# Reading the interface between a minibinder and an AAA family ATPase

The target is an AAA family ATPase from Pseudomonadota, possibly a single domain of the full protein. The binder is a 64-residue minibinder.

Target sequence: MHILITGAAGSGTSTLARAVAGATHARVLETDDFFWRPTEPPYQQKCDAGERAQALSSALHASGDTVVAGALMGWGHDLEHAFDLVVFLYLPTDLRLTRLKAREEQRFGKVDPEFLNWAAQYDAGTAEGRSLAGHRQWLGQRTCPVLRLEHDESVDDRLQQVLLARHAIVRVG

Starting binder: IVFPTAEIEAHLSGDGYRDHLREQHRQVRAEAARQGIELTDEDLAKIRSPEDLERVLEEKRRQQ

The site combines aromatic residues, including the target's Phe35, Trp36 and Trp118, with charged ones such as Asp32, Arg52, Glu104 and Lys110. The binder meets them mainly with its first two helices and the loop between them.

All structures and binding effects here come from computation, not from experiment. Each mutant is built on the running best, which at first is the starting binder.

## 1. Glutamate 7 to phenylalanine

With glutamate 7 changed to phenylalanine, predicted binding deteriorates relative to the running best. In the binder's first helix, Glu7 rests against the target's Phe35 and forms salt bridges with its Lys46 and Arg52. The new ring still touches Phe35 and Lys46 but has no charge to pair, which probably accounts for the loss. The binder's Glu9 also loses its backbone hydrogen bond to the target's Trp118.

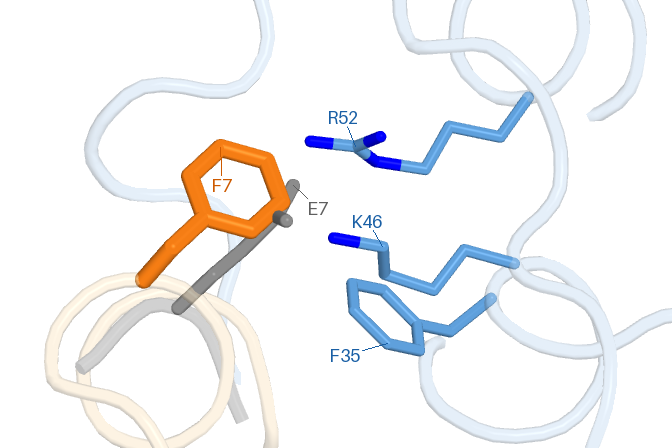
Glutamate 7 to phenylalanine, with the old side chain in gray, the new one in orange and the target's Phe35, Lys46 and Arg52 in blue. Each close-up shows one of several predicted models, with close polar atoms joined by dashes; the discussion ignores those that don't recur across predictions.

## 2. Glycine 16 to histidine

Changing glycine 16 to histidine brings a large loss of predicted affinity. Gly16, in the second helix, hydrogen bonds through its backbone to the target's Asp32. The mutant cannot be placed reliably on the target, so its contacts are unknown. A plausible reading is that such a close backbone approach leaves little room for a ring.

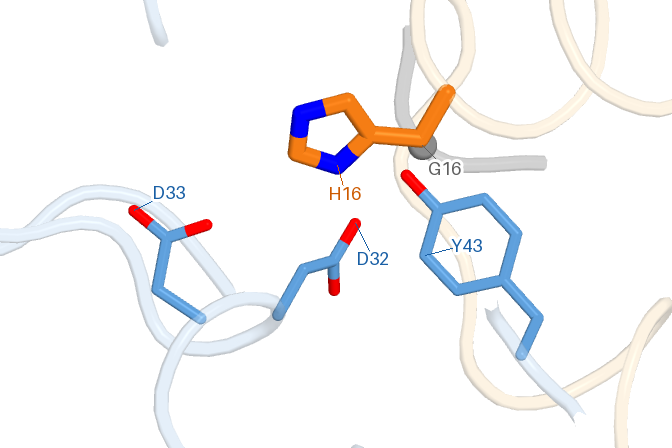
Glycine 16 to histidine, beside the target's Asp32, Asp33 and Tyr43.

## 3. Aspartate 41 to asparagine

When aspartate 41 becomes asparagine, modelled binding falls sharply versus the running best. Asp41 sits in the third helix and forms a salt bridge with the target's Lys110. Asparagine has nearly the same shape without the charge, which suggests that the charge matters, though there is no dependable model of the mutant complex to confirm it.

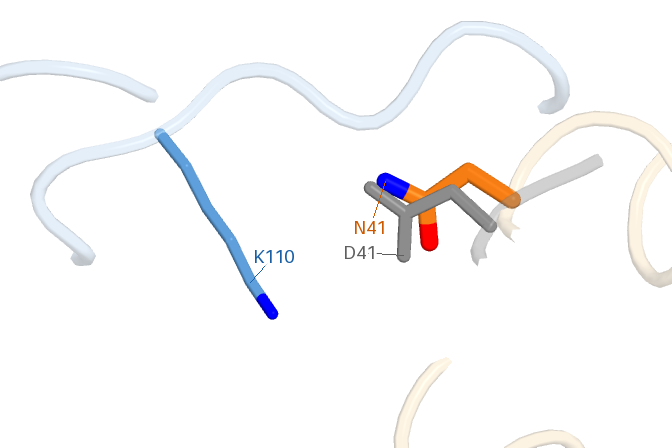
Aspartate 41 to asparagine, with the target's Lys110.

## 4. Arginine 18 to lysine

With arginine 18 changed to lysine, predicted binding deteriorates greatly. From the second helix, Arg18 forms a salt bridge with the target's Glu104 and lies against its Phe108 and Phe115, despite the like charges of its Arg103 and Arg107 nearby. The mutant's placement is uncertain. Since lysine is also positive, arginine's longer reach and flat guanidinium group may be what suits this aromatic patch.

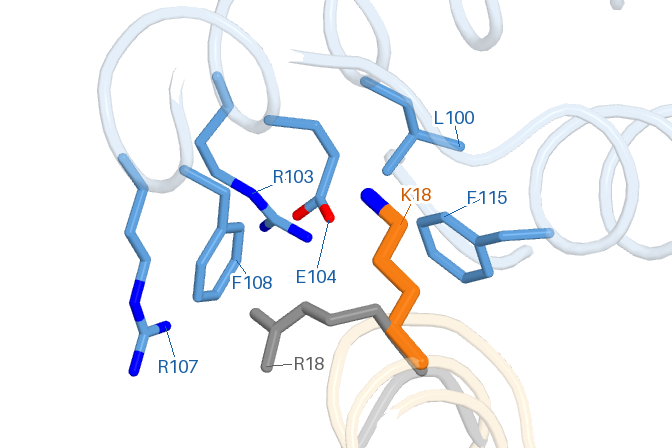
Arginine 18 to lysine, laid onto the earlier design's pose, among the target's Arg103, Glu104, Arg107, Phe108 and Phe115.

## 5. Glutamate 9 to aspartate and serine 13 to glutamate

Changing glutamate 9 to aspartate and serine 13 to glutamate gives a large predicted affinity loss. Glu9, in the first helix, contacts the target's Trp118, while Ser13, in the following loop, hydrogen bonds to the target's Asp32 through both side chain and backbone. No trustworthy arrangement emerges for the mutant. A glutamate next to Asp32 could be repelled, but the effects of the two changes cannot be separated.

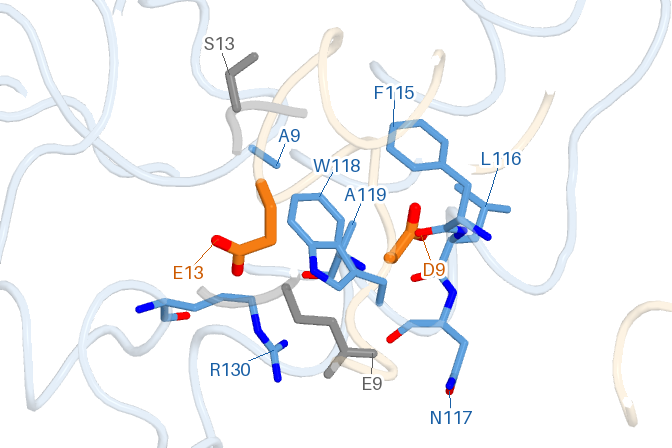
Glutamate 9 to aspartate and serine 13 to glutamate, laid onto the earlier design's pose, near the target's Phe115, Trp118 and Arg130.

## 6. Leucine 12 to methionine and glycine 16 to tyrosine

When leucine 12 becomes methionine and glycine 16 becomes tyrosine, computed binding weakens versus the running best. The binder's loop residue Leu12 nestles against the target's Asp32, Phe35 and Trp36, and where the mutant sits is unclear. A ring at position 16 may again crowd the approach to Asp32. The loss is smaller than with histidine alone, however, so ring size cannot be the whole story.

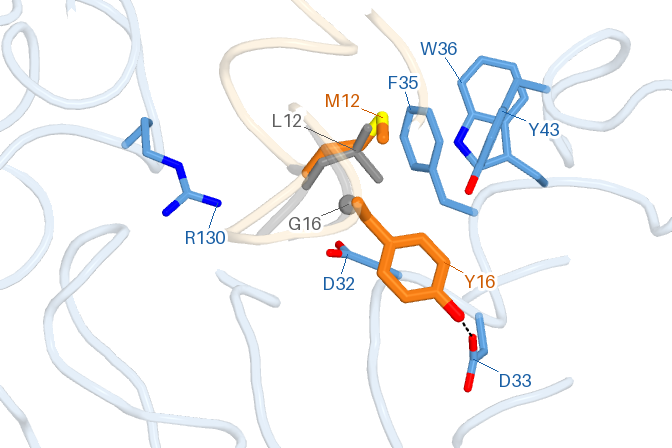
Leucine 12 to methionine and glycine 16 to tyrosine, with the target's Asp32, Phe35, Trp36 and Tyr43.

## 7. Histidine 11 to tryptophan and tyrosine 17 to isoleucine

With histidine 11 changed to tryptophan and tyrosine 17 to isoleucine, predicted binding deteriorates. His11, in the first helix, touches the target's Phe35 and hydrogen bonds to its Trp75. Tryptophan spreads across the target's Phe35, Arg52, Gly74 and Trp75 but gives up that bond. In the second helix, Ile17 meets the target's Trp118, as tyrosine does.

Elsewhere, the binder's Val2 gains contact with the target's Trp36, and the backbone bond from Glu9 to Trp118 disappears. Broader contact may not repay the lost hydrogen bonds, although either change could be responsible.

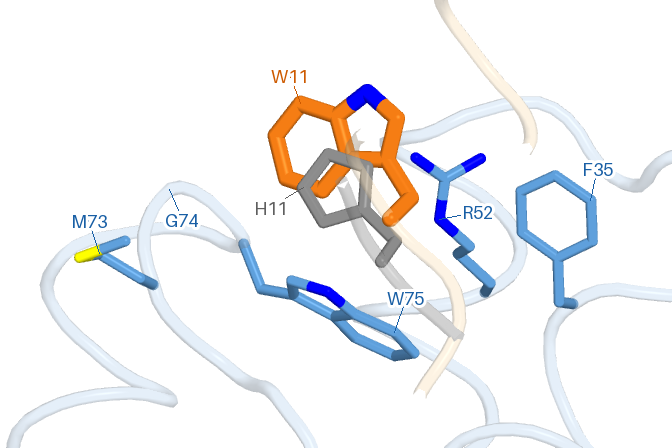
Histidine 11 to tryptophan, with the target's Phe35, Arg52, Gly74 and Trp75.

## 8. Isoleucine 8 to leucine and histidine 11 to asparagine

Changing isoleucine 8 to leucine and histidine 11 to asparagine yields a predicted affinity gain, and both changes enter the running best. Leu8, in the first helix, keeps isoleucine's contact with the target's Phe35 and Trp36 but leaves its Lys46. Asn11 preserves histidine's contacts with Phe35 and Trp75 and adds a hydrogen bond to the target's Arg52.

The binder's Ala6 and Ala10 now reach the target's Glu128 and Gly129, respectively. Meanwhile, its Glu7 loses the bridge to Arg52, Glu9 the backbone bond to Trp118, and Leu12 the contact with Asp32. A compact amide may let the helix settle more favorably, but neither change can be credited alone.

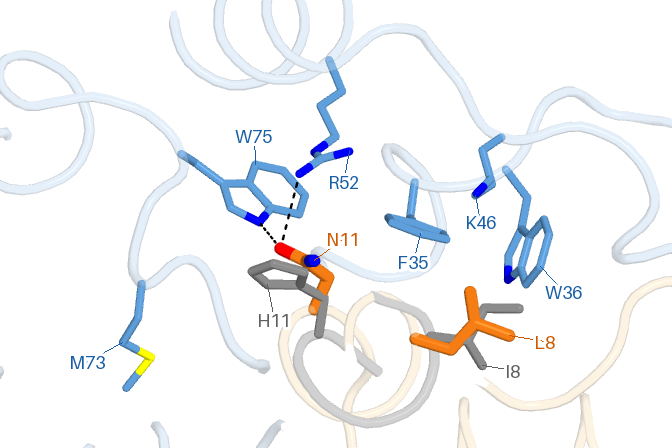
Isoleucine 8 to leucine and histidine 11 to asparagine, with the target's Phe35, Trp36, Lys46, Arg52 and Trp75.

## 9. Glutamate 9 to phenylalanine

When glutamate 9 becomes phenylalanine, modelled binding declines versus the new running best. In that design, Glu9 lies against the target's Trp118 and Gly129, hydrogen bonds to the Gly129 backbone and uses its own backbone to bond with the target's Arg130. Phenylalanine retains only the contact with Trp118, apparently a poor trade for the polar links to the target's loop.

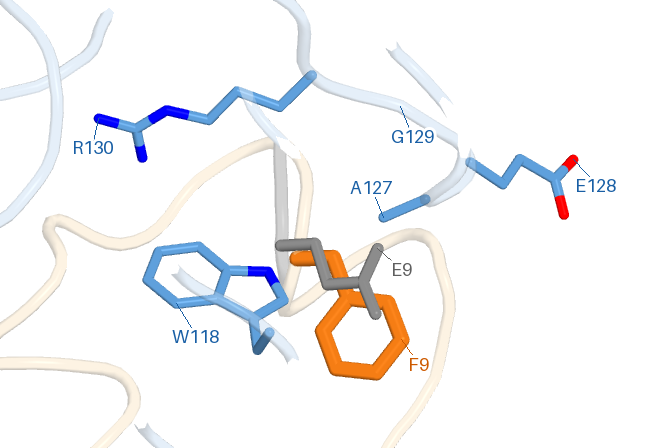
Glutamate 9 to phenylalanine, with the target's Trp118, Gly129 and Arg130.

## 10. Glutamate 9 to glutamine and leucine 12 to isoleucine

With glutamate 9 changed to glutamine and leucine 12 to isoleucine, predicted binding deteriorates. Gln9 hydrogen bonds to the target's Trp118 but lets go of its Gly129 and Arg130. Ile12 keeps leucine's contact with the target's Phe35 and backbone bond to Arg130, yet no longer reaches Trp36. Either loss might outweigh the backbone bond that the binder's Asn11 gains to the target's Trp75.

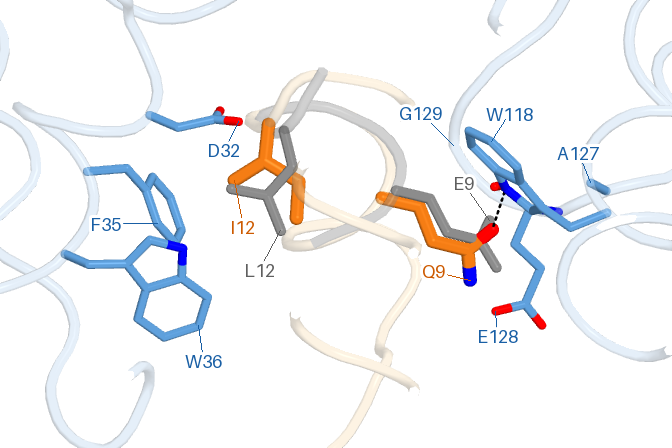
Glutamate 9 to glutamine and leucine 12 to isoleucine, with the target's Phe35, Trp36, Trp118 and Gly129.

## 11. Asparagine 11 to aspartate and serine 13 to tyrosine

Changing asparagine 11 to aspartate and serine 13 to tyrosine causes a steep loss of predicted affinity. Both original residues hydrogen bond to the target, Asn11 to Arg52 and Trp75, and Ser13 to Asp32. The mutant's binding geometry is unresolved. Tyrosine may be too bulky for serine's place, though the new charge at position 11 could also contribute.

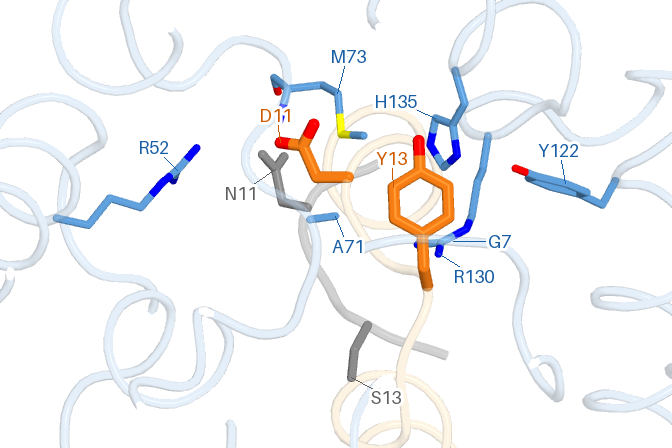
Asparagine 11 to aspartate and serine 13 to tyrosine, laid onto the earlier design's pose, near the target's Arg52, Met73, Tyr122 and Arg130.

## 12. Glutamate 9 to serine

When glutamate 9 becomes serine, computed binding improves over the running best, and the change is carried forward. Ser9 keeps the backbone bond to the target's Arg130. It trades glutamate's packing and its bond to Gly129 for hydrogen bonds to the target's Trp118 and Glu128 backbone. The short hydroxyl side chain seems able to bond with the tryptophan and the loop at once, which neither phenylalanine nor glutamine does.

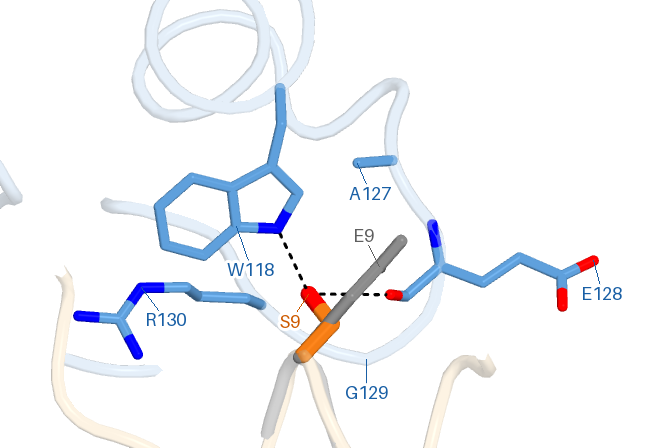
Glutamate 9 to serine, with the target's Trp118, Glu128, Gly129 and Arg130.

## 13. Arginine 22 to valine

With arginine 22 changed to valine, predicted binding deteriorates relative to the running best. Arg22 extends from the second helix to the target's Phe108, whereas valine makes no lasting contact, presumably because it is too short. The binder's Arg18 is also no longer close to the target's Arg103 and Arg107, but any relief from repulsion appears insufficient.

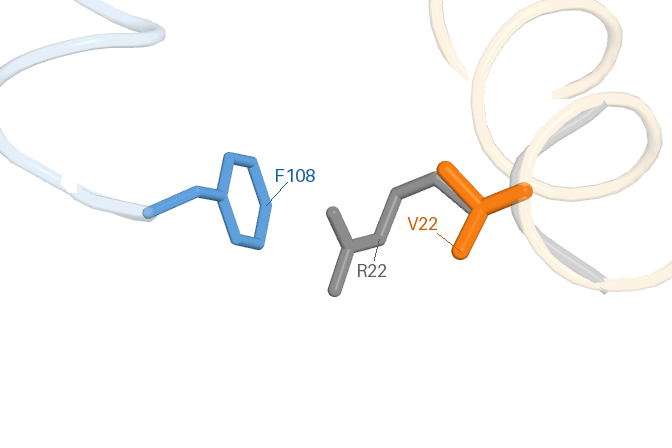
Arginine 22 to valine, with the target's Phe108.

## 14. Serine 9 to alanine and histidine 20 to valine

Changing serine 9 to alanine and histidine 20 to valine produces a large predicted affinity loss. Ala9 touches the target's Trp118 but makes none of serine's hydrogen bonds. In the second helix, Val20 keeps histidine's contact with the target's Trp36 and adds its Tyr43. The binder's Val2 shifts from the target's Gln44 to Tyr43, and the binder's Glu23 picks up the target's Pro42. The missing hydroxyl is a reasonable suspect, but valine may share the blame.

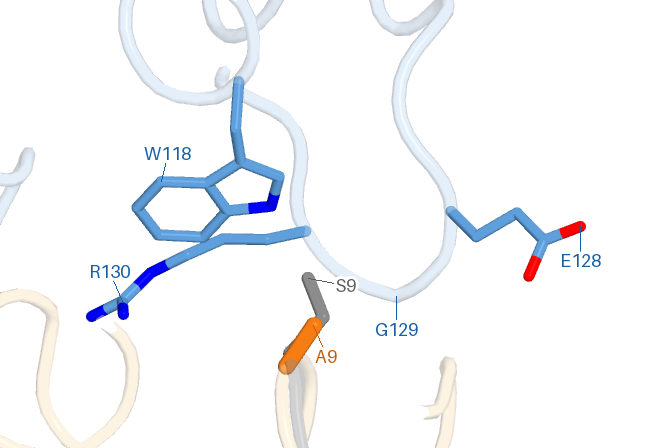
Serine 9 to alanine, with the target's Trp118, Glu128, Gly129 and Arg130.

## 15. Aspartate 15 to asparagine

When aspartate 15 becomes asparagine, modelled binding holds roughly steady, and the running best keeps aspartate. At this second-helix position, a salt bridge to the target's Arg103 becomes a hydrogen bond, which seems to serve about as well. The same substitution is very costly at position 41, so each salt bridge has to be judged in its own setting.

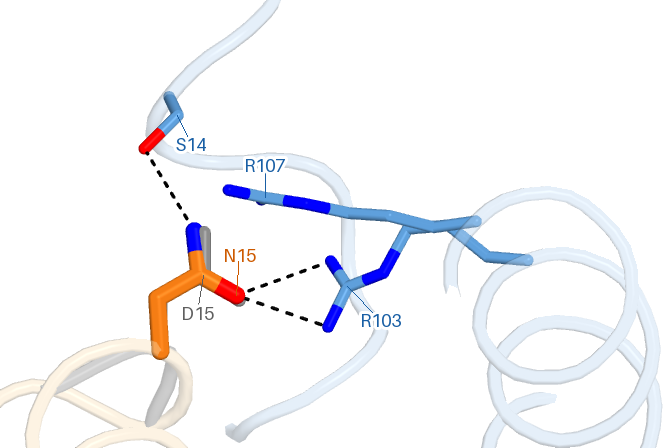
Aspartate 15 to asparagine, with the target's Ser14, Arg103 and Arg107.

## 16. Isoleucine 1 to glutamate

With isoleucine 1 changed to glutamate, predicted binding deteriorates. At the binder's N-terminus, either residue only grazes the target's Gln44, so the contacts do not explain this result.

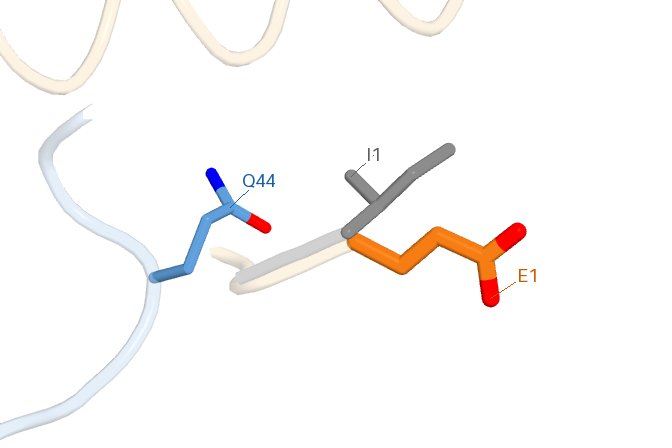
Isoleucine 1 to glutamate, with the target's Gln44.

## The final design

The overall best is mutant 12, which carries isoleucine 8 to leucine, glutamate 9 to serine and histidine 11 to asparagine. Its predicted binding is far better than the starting binder's, and its interface is modelled with confidence.

Final binder: IVFPTAELSANLSGDGYRDHLREQHRQVRAEAARQGIELTDEDLAKIRSPEDLERVLEEKRRQQ

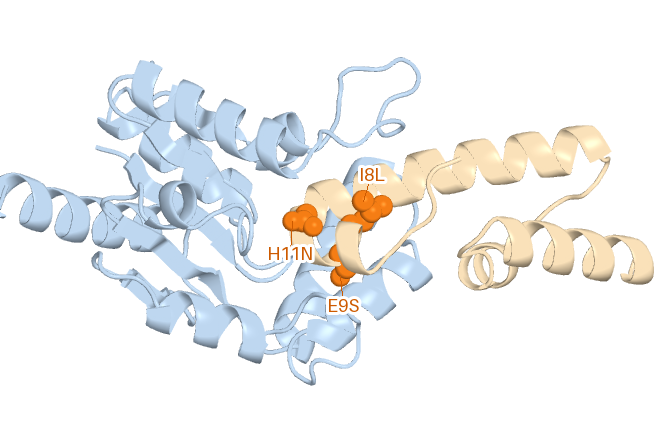
The whole final complex, with the target in pale blue, the binder in pale orange and the side chains that differ from the start as orange spheres.

## What this target wants from a binder

Around the binder's first helix, the predictions favor compact polar residues beside hydrophobic ones. Serine at position 9, the only gain traced to a single change, links the target's Trp118 to its Glu128–Arg130 loop. Leucine at 8 and asparagine at 11 are favored as a pair, with the amide bonding to the target's Arg52 and Trp75. The leucines at 8 and 12 cover the target's Phe35 and Trp36.

Near the target's Asp32, the predictions favor keeping the binder small, with glycine at 16 and probably serine at 13, which is only ever changed alongside another residue. They also favor arginines at 18 and 22 against the target's Phe108 patch, and acidic residues at 7 and 41 facing its Lys46 and Lys110. Position 15 accepts either aspartate or asparagine.

The changes to avoid, by these predictions, are rings at position 16, phenylalanine at 7 or 9, shorter side chains at 18 or 22, and removal of the charge at 41.